# Nanobody variants against a MarR-type helix-turn-helix protein

The target was an HTH marR-type domain-containing protein from Chloroflexota.

Target sequence: MDEKWTFITNHGLVLSHIAQNPKITAREIALTVGITERTTHKIITDLEQSNYISKTRIGRRNIYEVNFRNYLRHPSKKDIEVSSILQALNVTIDNSDSNDSKYASA

Starting nanobody, numbered sequentially rather than by an antibody scheme: QVQLVESGGGLVQPGGSLRLSCAASRSISNFRHMGWYRQAPGKERESVASHFKYIGMLYADSVKGRFTISRDNAKNTVYLQMNSLKPEDTAVYYCTTLDIHPFGASWGQGTQVTVSS

Modelled complex:
Amino acid sequence: MDEKWTFITNHGLVLSHIAQNPKITAREIALTVGITERTTHKIITDLEQSNYISKTRIGRRNIYEVNFRNYLRHPSKKDIEVSSILQALNVTIDNSDSNDSKYASA
Amino acid sequence: QVQLVESGGGLVQPGGSLRLSCAASRSISNFRHMGWYRQAPGKERESVASHFKYIGMLYADSVKGRFTISRDNAKNTVYLQMNSLKPEDTAVYYCTTLDIHPFGASWGQGTQVTVSS
Repeated sequence: MDEKWTFITNHGLVLSHIAQNPKITAREIALTVGITERTTHKIITDLEQSNYISKTRIGRRNIYEVNFRNYLRHPSKKDIEVSSILQALNVTIDNSDSNDSKYASA
Repeated sequence: QVQLVESGGGLVQPGGSLRLSCAASRSISNFRHMGWYRQAPGKERESVASHFKYIGMLYADSVKGRFTISRDNAKNTVYLQMNSLKPEDTAVYYCTTLDIHPFGASWGQGTQVTVSS
């Protein structure tokens, strides 16, 4: 089973769940993606360090904000915004996150 | 990119009130997150009140019911109303915002709040 490949990495799946529910817990992500909480925290750290998310701890919650306009990491796809992958995974993108076409084309 | 200037700090007696202001150098209507952090001497910085564009207002347990975050978009200003102040609220209070273009946080230089009898 661990040798099976998938089209979307665990980083992509974690990001998609965060984008769908900014209040999601690491435990909920882990259960849904099928990974450990430890791996989930590592991935969240990677996403934060690479500027795909911002994390705020307040009260007993972590609240996430997603940088939809950041680019894919592979050199052959570096001009594609991560929002394109998220939309393919059925994440609804708010208009202000995608910017209107005037602002986005600037 | 955005400049943030806090004001309204000072010395106040326990049980008193203060209102902190954070003036932004541009429109605040589209910020994803605006919030207040504080840092007391020898302690880690903590988030005390935040407004998240798509979630609403959230507060640290230690300030719930006493602090209220608000905003005036016409004045490009975020407020923290602090009531029933306690000595443990003594700290430097920082305003922060999260912008979407470019994506990143901006911080003010802070304002001192001292609560002592």

All structures and effects on binding described here were computed predictions, not measurements.

## 1. Y54->K, I55->M and L98->N

In the binder's CDR2, Y54 hydrogen-bonded to target D94, and I55 rested against target K23 and I63. In CDR3, L98 lay on target S54 and E65. The binder bearing Y54->K, I55->M and L98->N was predicted to fall far short of the starting design, which remained the incumbent. It could not be placed reliably on the target. Lost nonpolar packing may have contributed, but no single swap could be blamed.

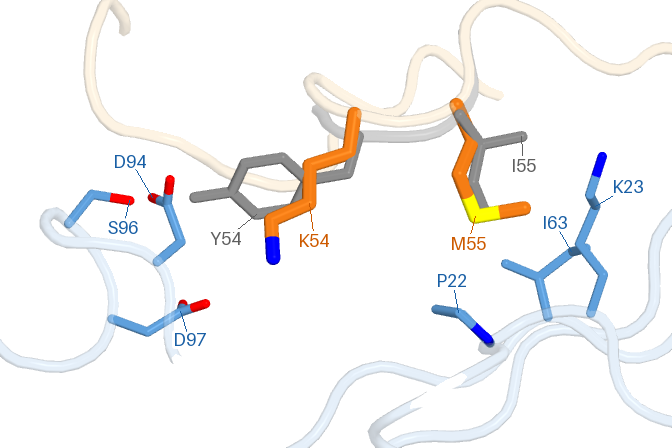
I55->M and Y54->K overlaid on the incumbent's pose near target K23, I63 and D94, with old side chains gray, new ones orange and target residues blue. The close-ups each come from a single predicted structure, whose polar contacts are dashed; a bond that most other predictions lack is treated as absent in the text.

## 2. S50->I and Y54->E

Binder S50, in CDR2, only grazed target T56 and I58, while Y54 bonded to target D94. With S50->I and Y54->E installed, the nanobody was modelled as a far inferior binder. Its position was uncertain. Glutamate may have been repelled by the acidic stretch around target D94, or isoleucine may have crowded the interface.

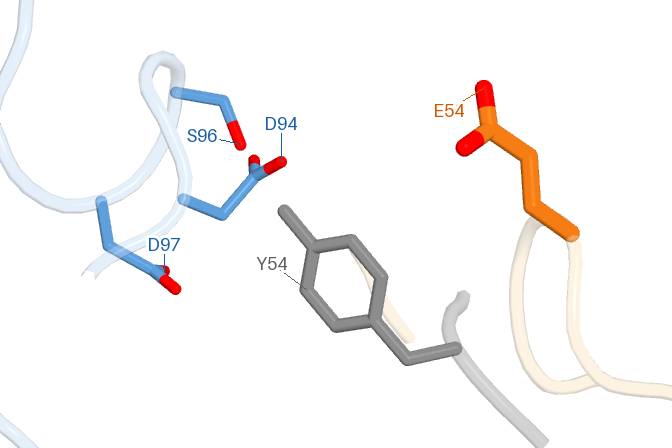
Y54->E overlaid on the incumbent's pose beside target D94, S96 and D97.

## 3. H101->E and F103->T

In CDR3, H101 leaned on target R69 and Y103, and F103 nestled among target I53, S54, E65, V66 and N67. After H101->E and F103->T, predicted binding deteriorated sharply. No dependable complex emerged. Threonine was probably too small to cover the phenyl ring's site, although the glutamate could also have mattered.

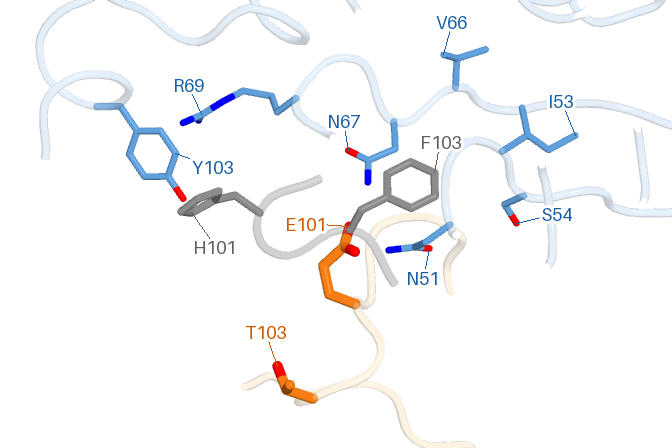
H101->E and F103->T overlaid on the incumbent's pose near target I53, S54, V66 and R69.

## 4. H101->Y

This swap enlarged the CDR3 ring that touched target R69 and Y103. The binder bearing H101->Y performed about like the incumbent in the prediction and was not retained. Tyrosine only brushed target R69 and D97, and binder F52 lost contact with target I58. The histidine's particular contacts therefore seemed dispensable.

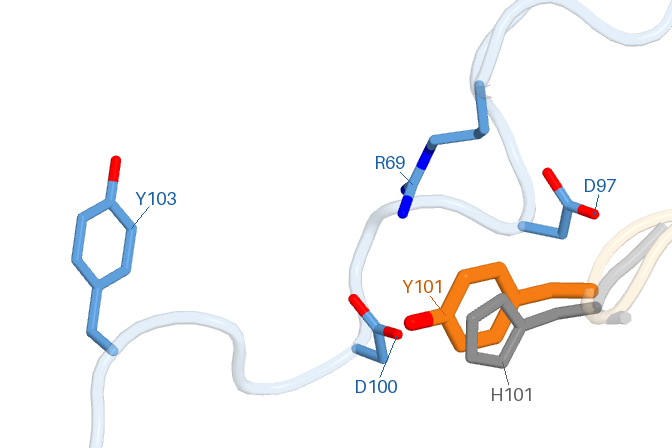
H101->Y with target R69, D97, D100 and Y103.

## 5. R32->H and F52->Y

In CDR1, R32 formed salt bridges with target E65 and D97, while F52 in CDR2 covered target T56, I58 and I63. With R32->H and F52->Y installed, the nanobody was expected to be a much poorer binder. It adopted no clear orientation. Histidine, shorter and mostly neutral, probably could not sustain the salt bridges, and the added hydroxyl may have suited the isoleucines poorly.

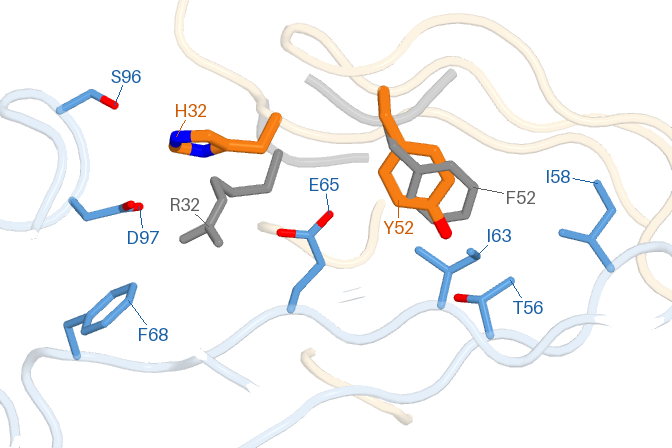
F52->Y and R32->H overlaid on the incumbent's pose near target T56, I63, E65 and D97.

## 6. F52->W and H101->E

Binder F52 lay across target T56, I58 and I63, and H101 met target R69 and Y103. Under F52->W and H101->E, computed binding fell far below the incumbent's. New contacts could not be assigned. The indole may have been too bulky, and any attraction between the glutamate and target R69 was apparently insufficient.

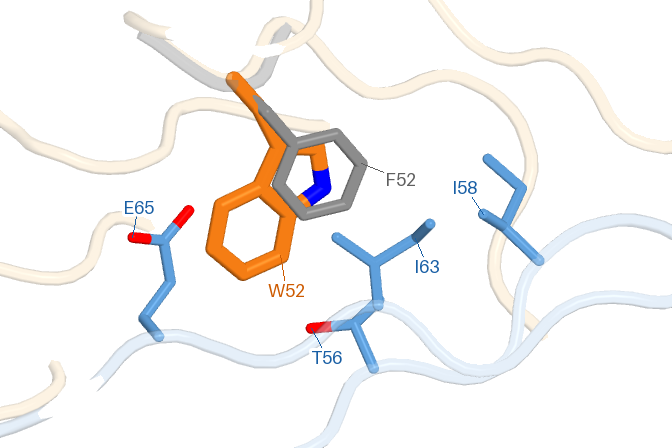
F52->W overlaid on the incumbent's pose against target T56, I58, I63 and E65.

## 7. S50->Y and F103->H

Binder S50 sat lightly against target T56 and I58, while F103 occupied the patch around target I53 and V66. The binder bearing S50->Y and F103->H was predicted to underperform the incumbent badly. Its placement was unreliable. Crowding at position 50 and added polarity at 103 were both plausible causes.

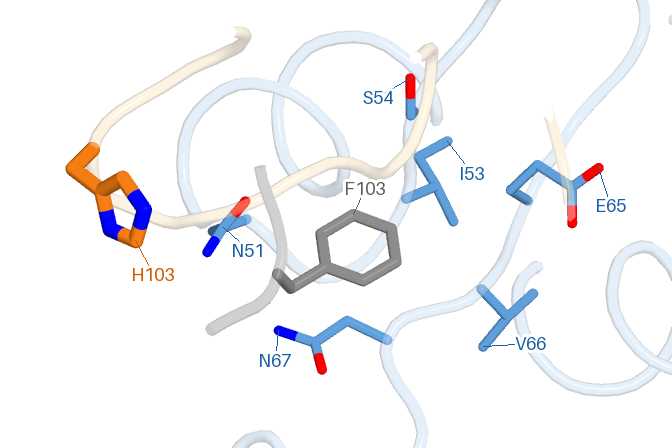
F103->H overlaid on the incumbent's pose among target I53, S54, E65 and V66.

## 8. I55->D, F103->Y and A105->K

Binder I55 touched target K23 and I63, F103 lay by target I53 and V66, and A105 in CDR3 had no steady partner. With I55->D, F103->Y and A105->K installed, the nanobody was computed to be far inferior. Its contacts were too uncertain to interpret. A carboxylate beside target I63 or a hydroxyl in the phenyl site might have been costly to strip of water.

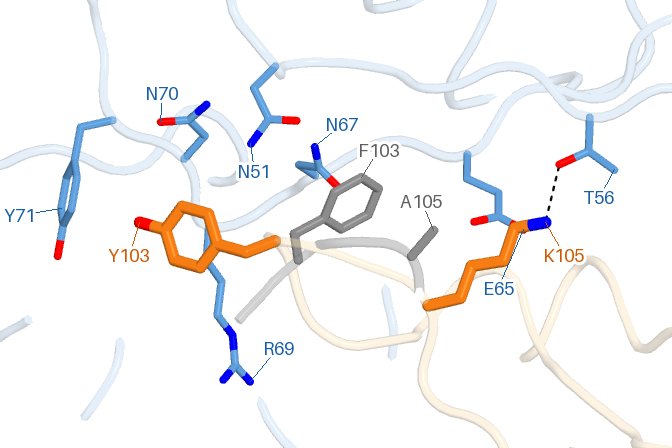
F103->Y and A105->K with target N51, T56, E65, N67 and R69.

## 9. F103->M

The ring of binder F103 spanned target I53 and S54 on one strand and the segment from E65 to N67. With F103->M alone, predicted binding deteriorated steeply. No well-defined complex remained. Since methionine is also nonpolar, the site seemed to need more than hydrophobicity, probably a flat, rigid ring.

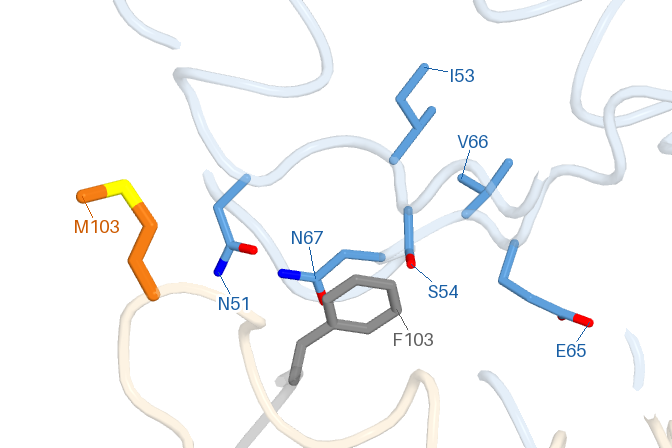
F103->M overlaid on the incumbent's pose among target I53, S54, V66 and N67.

## 10. F103->H

This swap put a smaller, more polar ring where binder F103 met target I53, V66 and their neighbors. The binder bearing F103->H trailed the incumbent by a wide predicted margin. It found no convincing position, suggesting that aromatic character alone was also insufficient. This swap could by itself have accounted for the loss in variant 7.

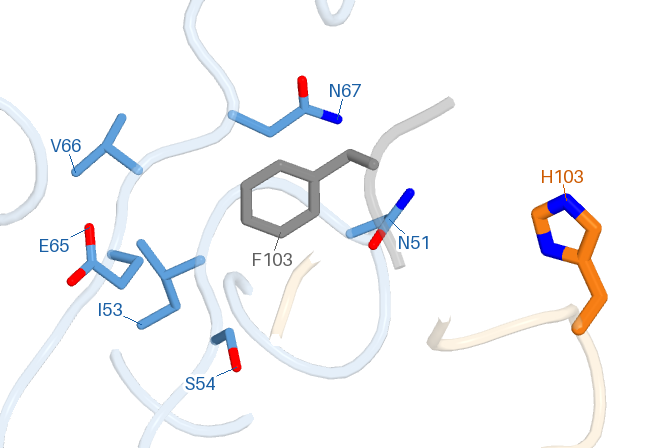
F103->H overlaid on the incumbent's pose near target N51, I53, V66 and N67.

## 11. A105->R

Binder A105, in CDR3, made no lasting contact with the target. With A105->R installed, the nanobody was predicted to be a superior binder and became the incumbent. The arginine hydrogen-bonded to target S54 and T56, although binder F52 lost its contact with target I58. The gain probably came from a long side chain bringing hydrogen-bond donors to polar strand residues beyond alanine's reach.

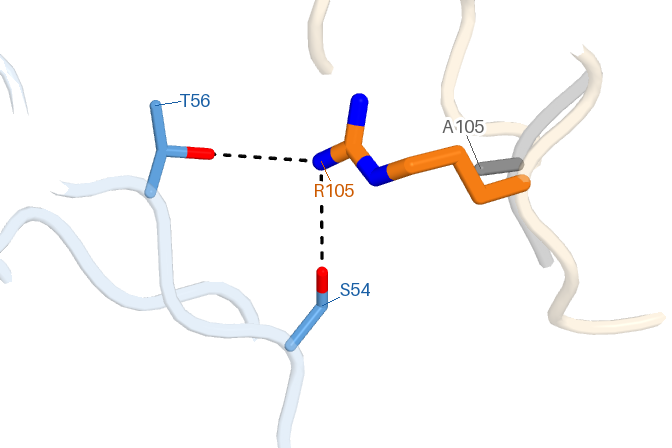
A105->R with target S54 and T56.

## 12. M57->D, H101->Y and G104->E

In the new incumbent, H101 hydrogen-bonded to target R69 and touched target S101. Neither M57 in CDR2 nor G104 in CDR3 had a steady partner. After M57->D, H101->Y and G104->E, modelled binding improved, and all three swaps were carried forward with R105.

Binder Y101 lay against target R69 and hydrogen-bonded to the backbone of target D97, while both acidic residues stayed without lasting contacts. Because H101->Y alone had made little difference in variant 4, the tyrosine may have depended on its new surroundings. The acids could also have acted through loop shape or overall charge, which the contacts could not reveal.

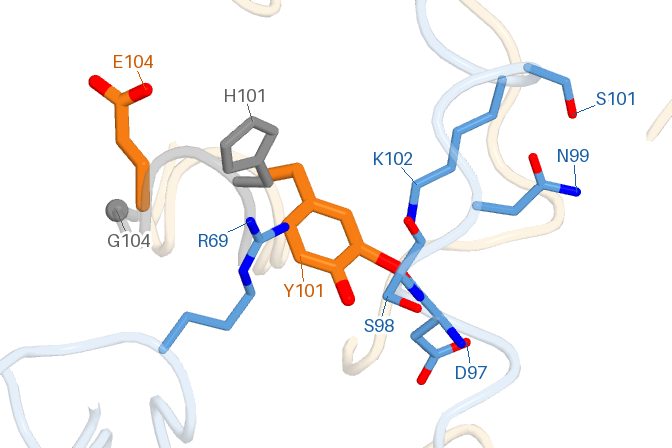
H101->Y and G104->E with target R69, D97, S101 and K102.

## 13. F31->I, H33->R and L98->Y

In CDR1, F31 had no steady contact and H33 just reached target T56, while L98 in CDR3 rested on target S54 and E65. The binder bearing F31->I, H33->R and L98->Y was expected to perform far below the incumbent. Its arrangement on the target was doubtful. Larger side chains at 33 and 98 may have crowded the target's strands, though the effects were not separated.

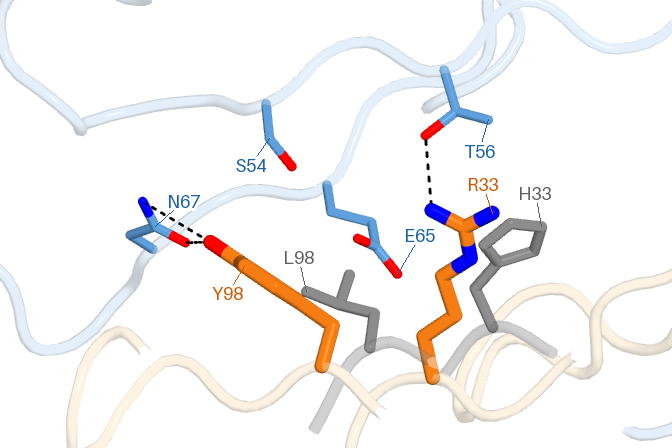
H33->R and L98->Y with target S54, T56, E65 and N67.

## 14. R26->E, S50->R and F103->L

Binder R26, in CDR1, had no regular partner, S50 skimmed target T56 and I58, and F103 covered the patch around target I53 and V66. With R26->E, S50->R and F103->L installed, the nanobody was modelled as a much weaker binder. No trustworthy geometry resulted. Leucine may have covered the patch poorly, and arginine may not have fitted at position 50.

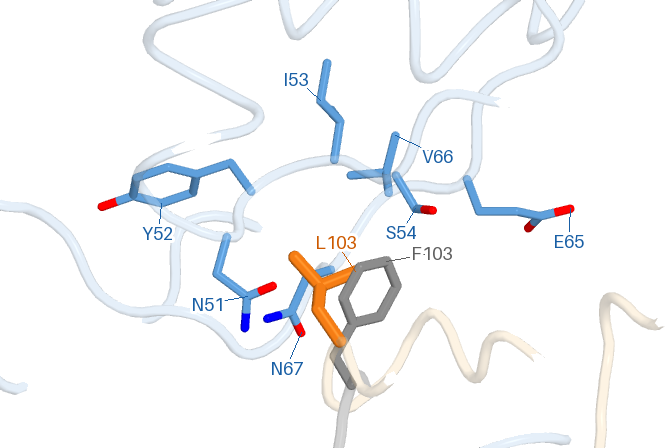
F103->L overlaid on the incumbent's pose among target Y52, I53, S54 and V66.

## 15. F52->N, K53->Q and F103->D

Binder F52 pressed on target T56 and I63, its CDR2 neighbor K53 formed a salt bridge with target D97, and F103 lay against target I53, E65 and adjacent residues. Under F52->N, K53->Q and F103->D, predicted binding dropped severely. The binder could not be positioned with confidence. Losing both rings and the salt bridge, while bringing an acid near target E65, offered several likely causes.

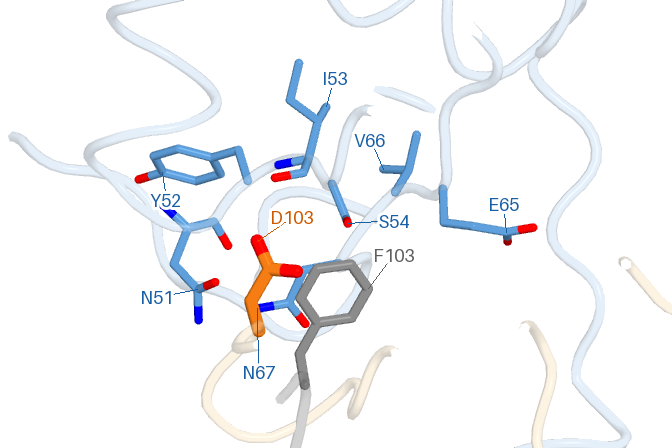
F103->D overlaid on the incumbent's pose near target I53, S54, E65 and V66.

## 16. F52->L, L58->I and F103->I

Binder F52 met target T56 and I63, binder L58 in CDR2 met target I58 and I63, and F103 held its place by target I53 and V66. The binder bearing F52->L, L58->I and F103->I greatly underperformed the incumbent in the prediction. Its binding mode was unresolved. All three swaps preserved nonpolar character, so size and shape probably mattered.

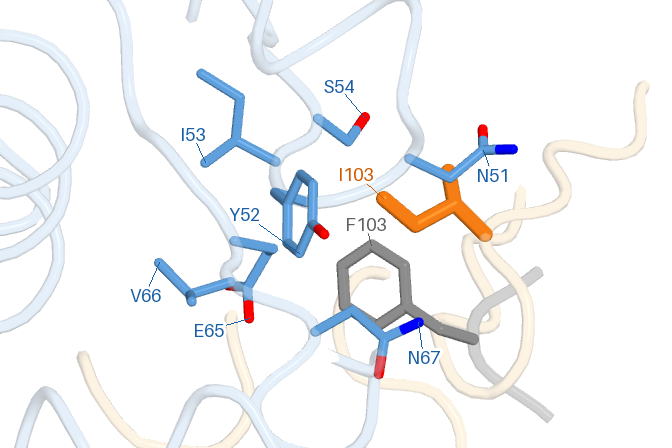
F103->I with target I53, S54, E65, V66 and N67.

## 17. L58->F and I100->S

Binder L58 lay against target I58 and I63, and I100 in CDR3 touched target D97. With L58->F and I100->S installed, the nanobody was computed to be a better binder and became the incumbent.

The phenylalanine kept both isoleucine contacts and also reached target K23, whereas the serine scarcely met target D97. Elsewhere, binder R32 gained a hydrogen bond to the backbone of target V66, and binder I55 reached target P22. Binder S47, in the framework, lost contact with target I58, and binder Y54 lost hydrogen bonds to target D94 and S96. Broader nonpolar coverage may have outweighed these losses, but removing an isoleucine from beside an aspartate could also have helped.

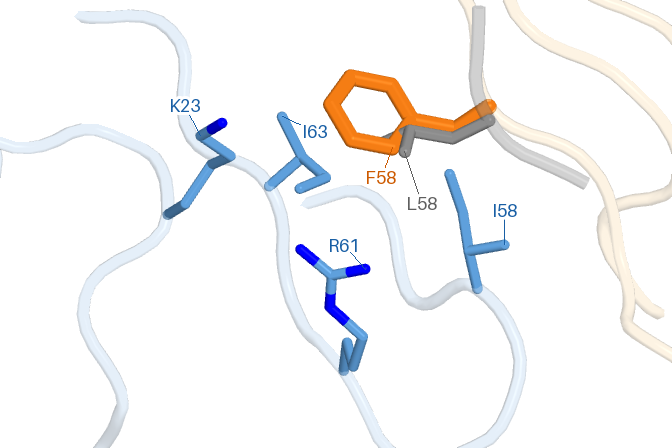
L58->F with target K23, I58, R61 and I63.

## 18. H33->A, K53->N and F103->L

Binder H33 now rested on target T56, and K53 had no steady partner. Besides its usual packing, F103 made a backbone hydrogen bond to target N51. After H33->A, K53->N and F103->L, expected binding deteriorated greatly. No credible placement was found. The result fitted a need for phenylalanine at 103, although trimming H33 may have added to the loss.

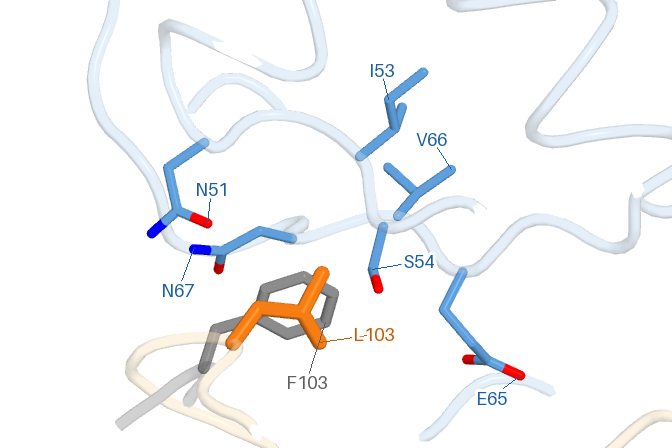
F103->L with target N51, I53, S54, E65, V66 and N67.

## What the predictions favored

The best design was variant 17, predicted to bind far better than the start. It carried M57->D, L58->F, I100->S, H101->Y, G104->E and A105->R.

Final sequence: QVQLVESGGGLVQPGGSLRLSCAASRSISNFRHMGWYRQAPGKERESVASHFKYIGDFYADSVKGRFTISRDNAKNTVYLQMNSLKPEDTAVYYCTTLDSYPFERSWGQGTQVTVSS

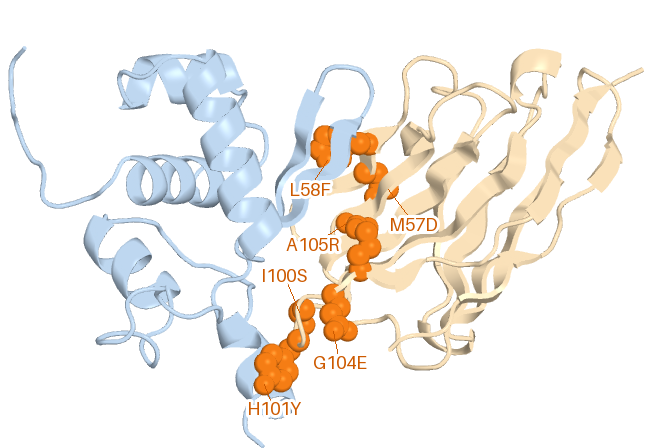
The final complex, with the target pale blue, the binder pale orange and the side chains that differ from the start as orange spheres.

The predictions favored aromatic packing on the target's strands, supported by polar bonds. The clearest preference was for phenylalanine at binder position 103, against target I53, S54 and E65 to N67. Binder F52 and F58 covered target I58 and I63, with aliphatic I55 on target P22 and K23 and L98 on target S54 and E65. Arginine at 105, which retained its bond to target S54, gave the only gain traced to a single swap. Binder R32 paired with target E65, and the rings of H33, Y54 and Y101 met target T56, N95 and R69, respectively. Position 101 accepted either histidine or tyrosine.

The predictions argued most directly against replacing binder F103, even with methionine or histidine. They also disfavored enlarging S50, replacing R32, H33, F52 or L98, and placing charges at 54 or 55, although those cautions rested only on variants with several swaps.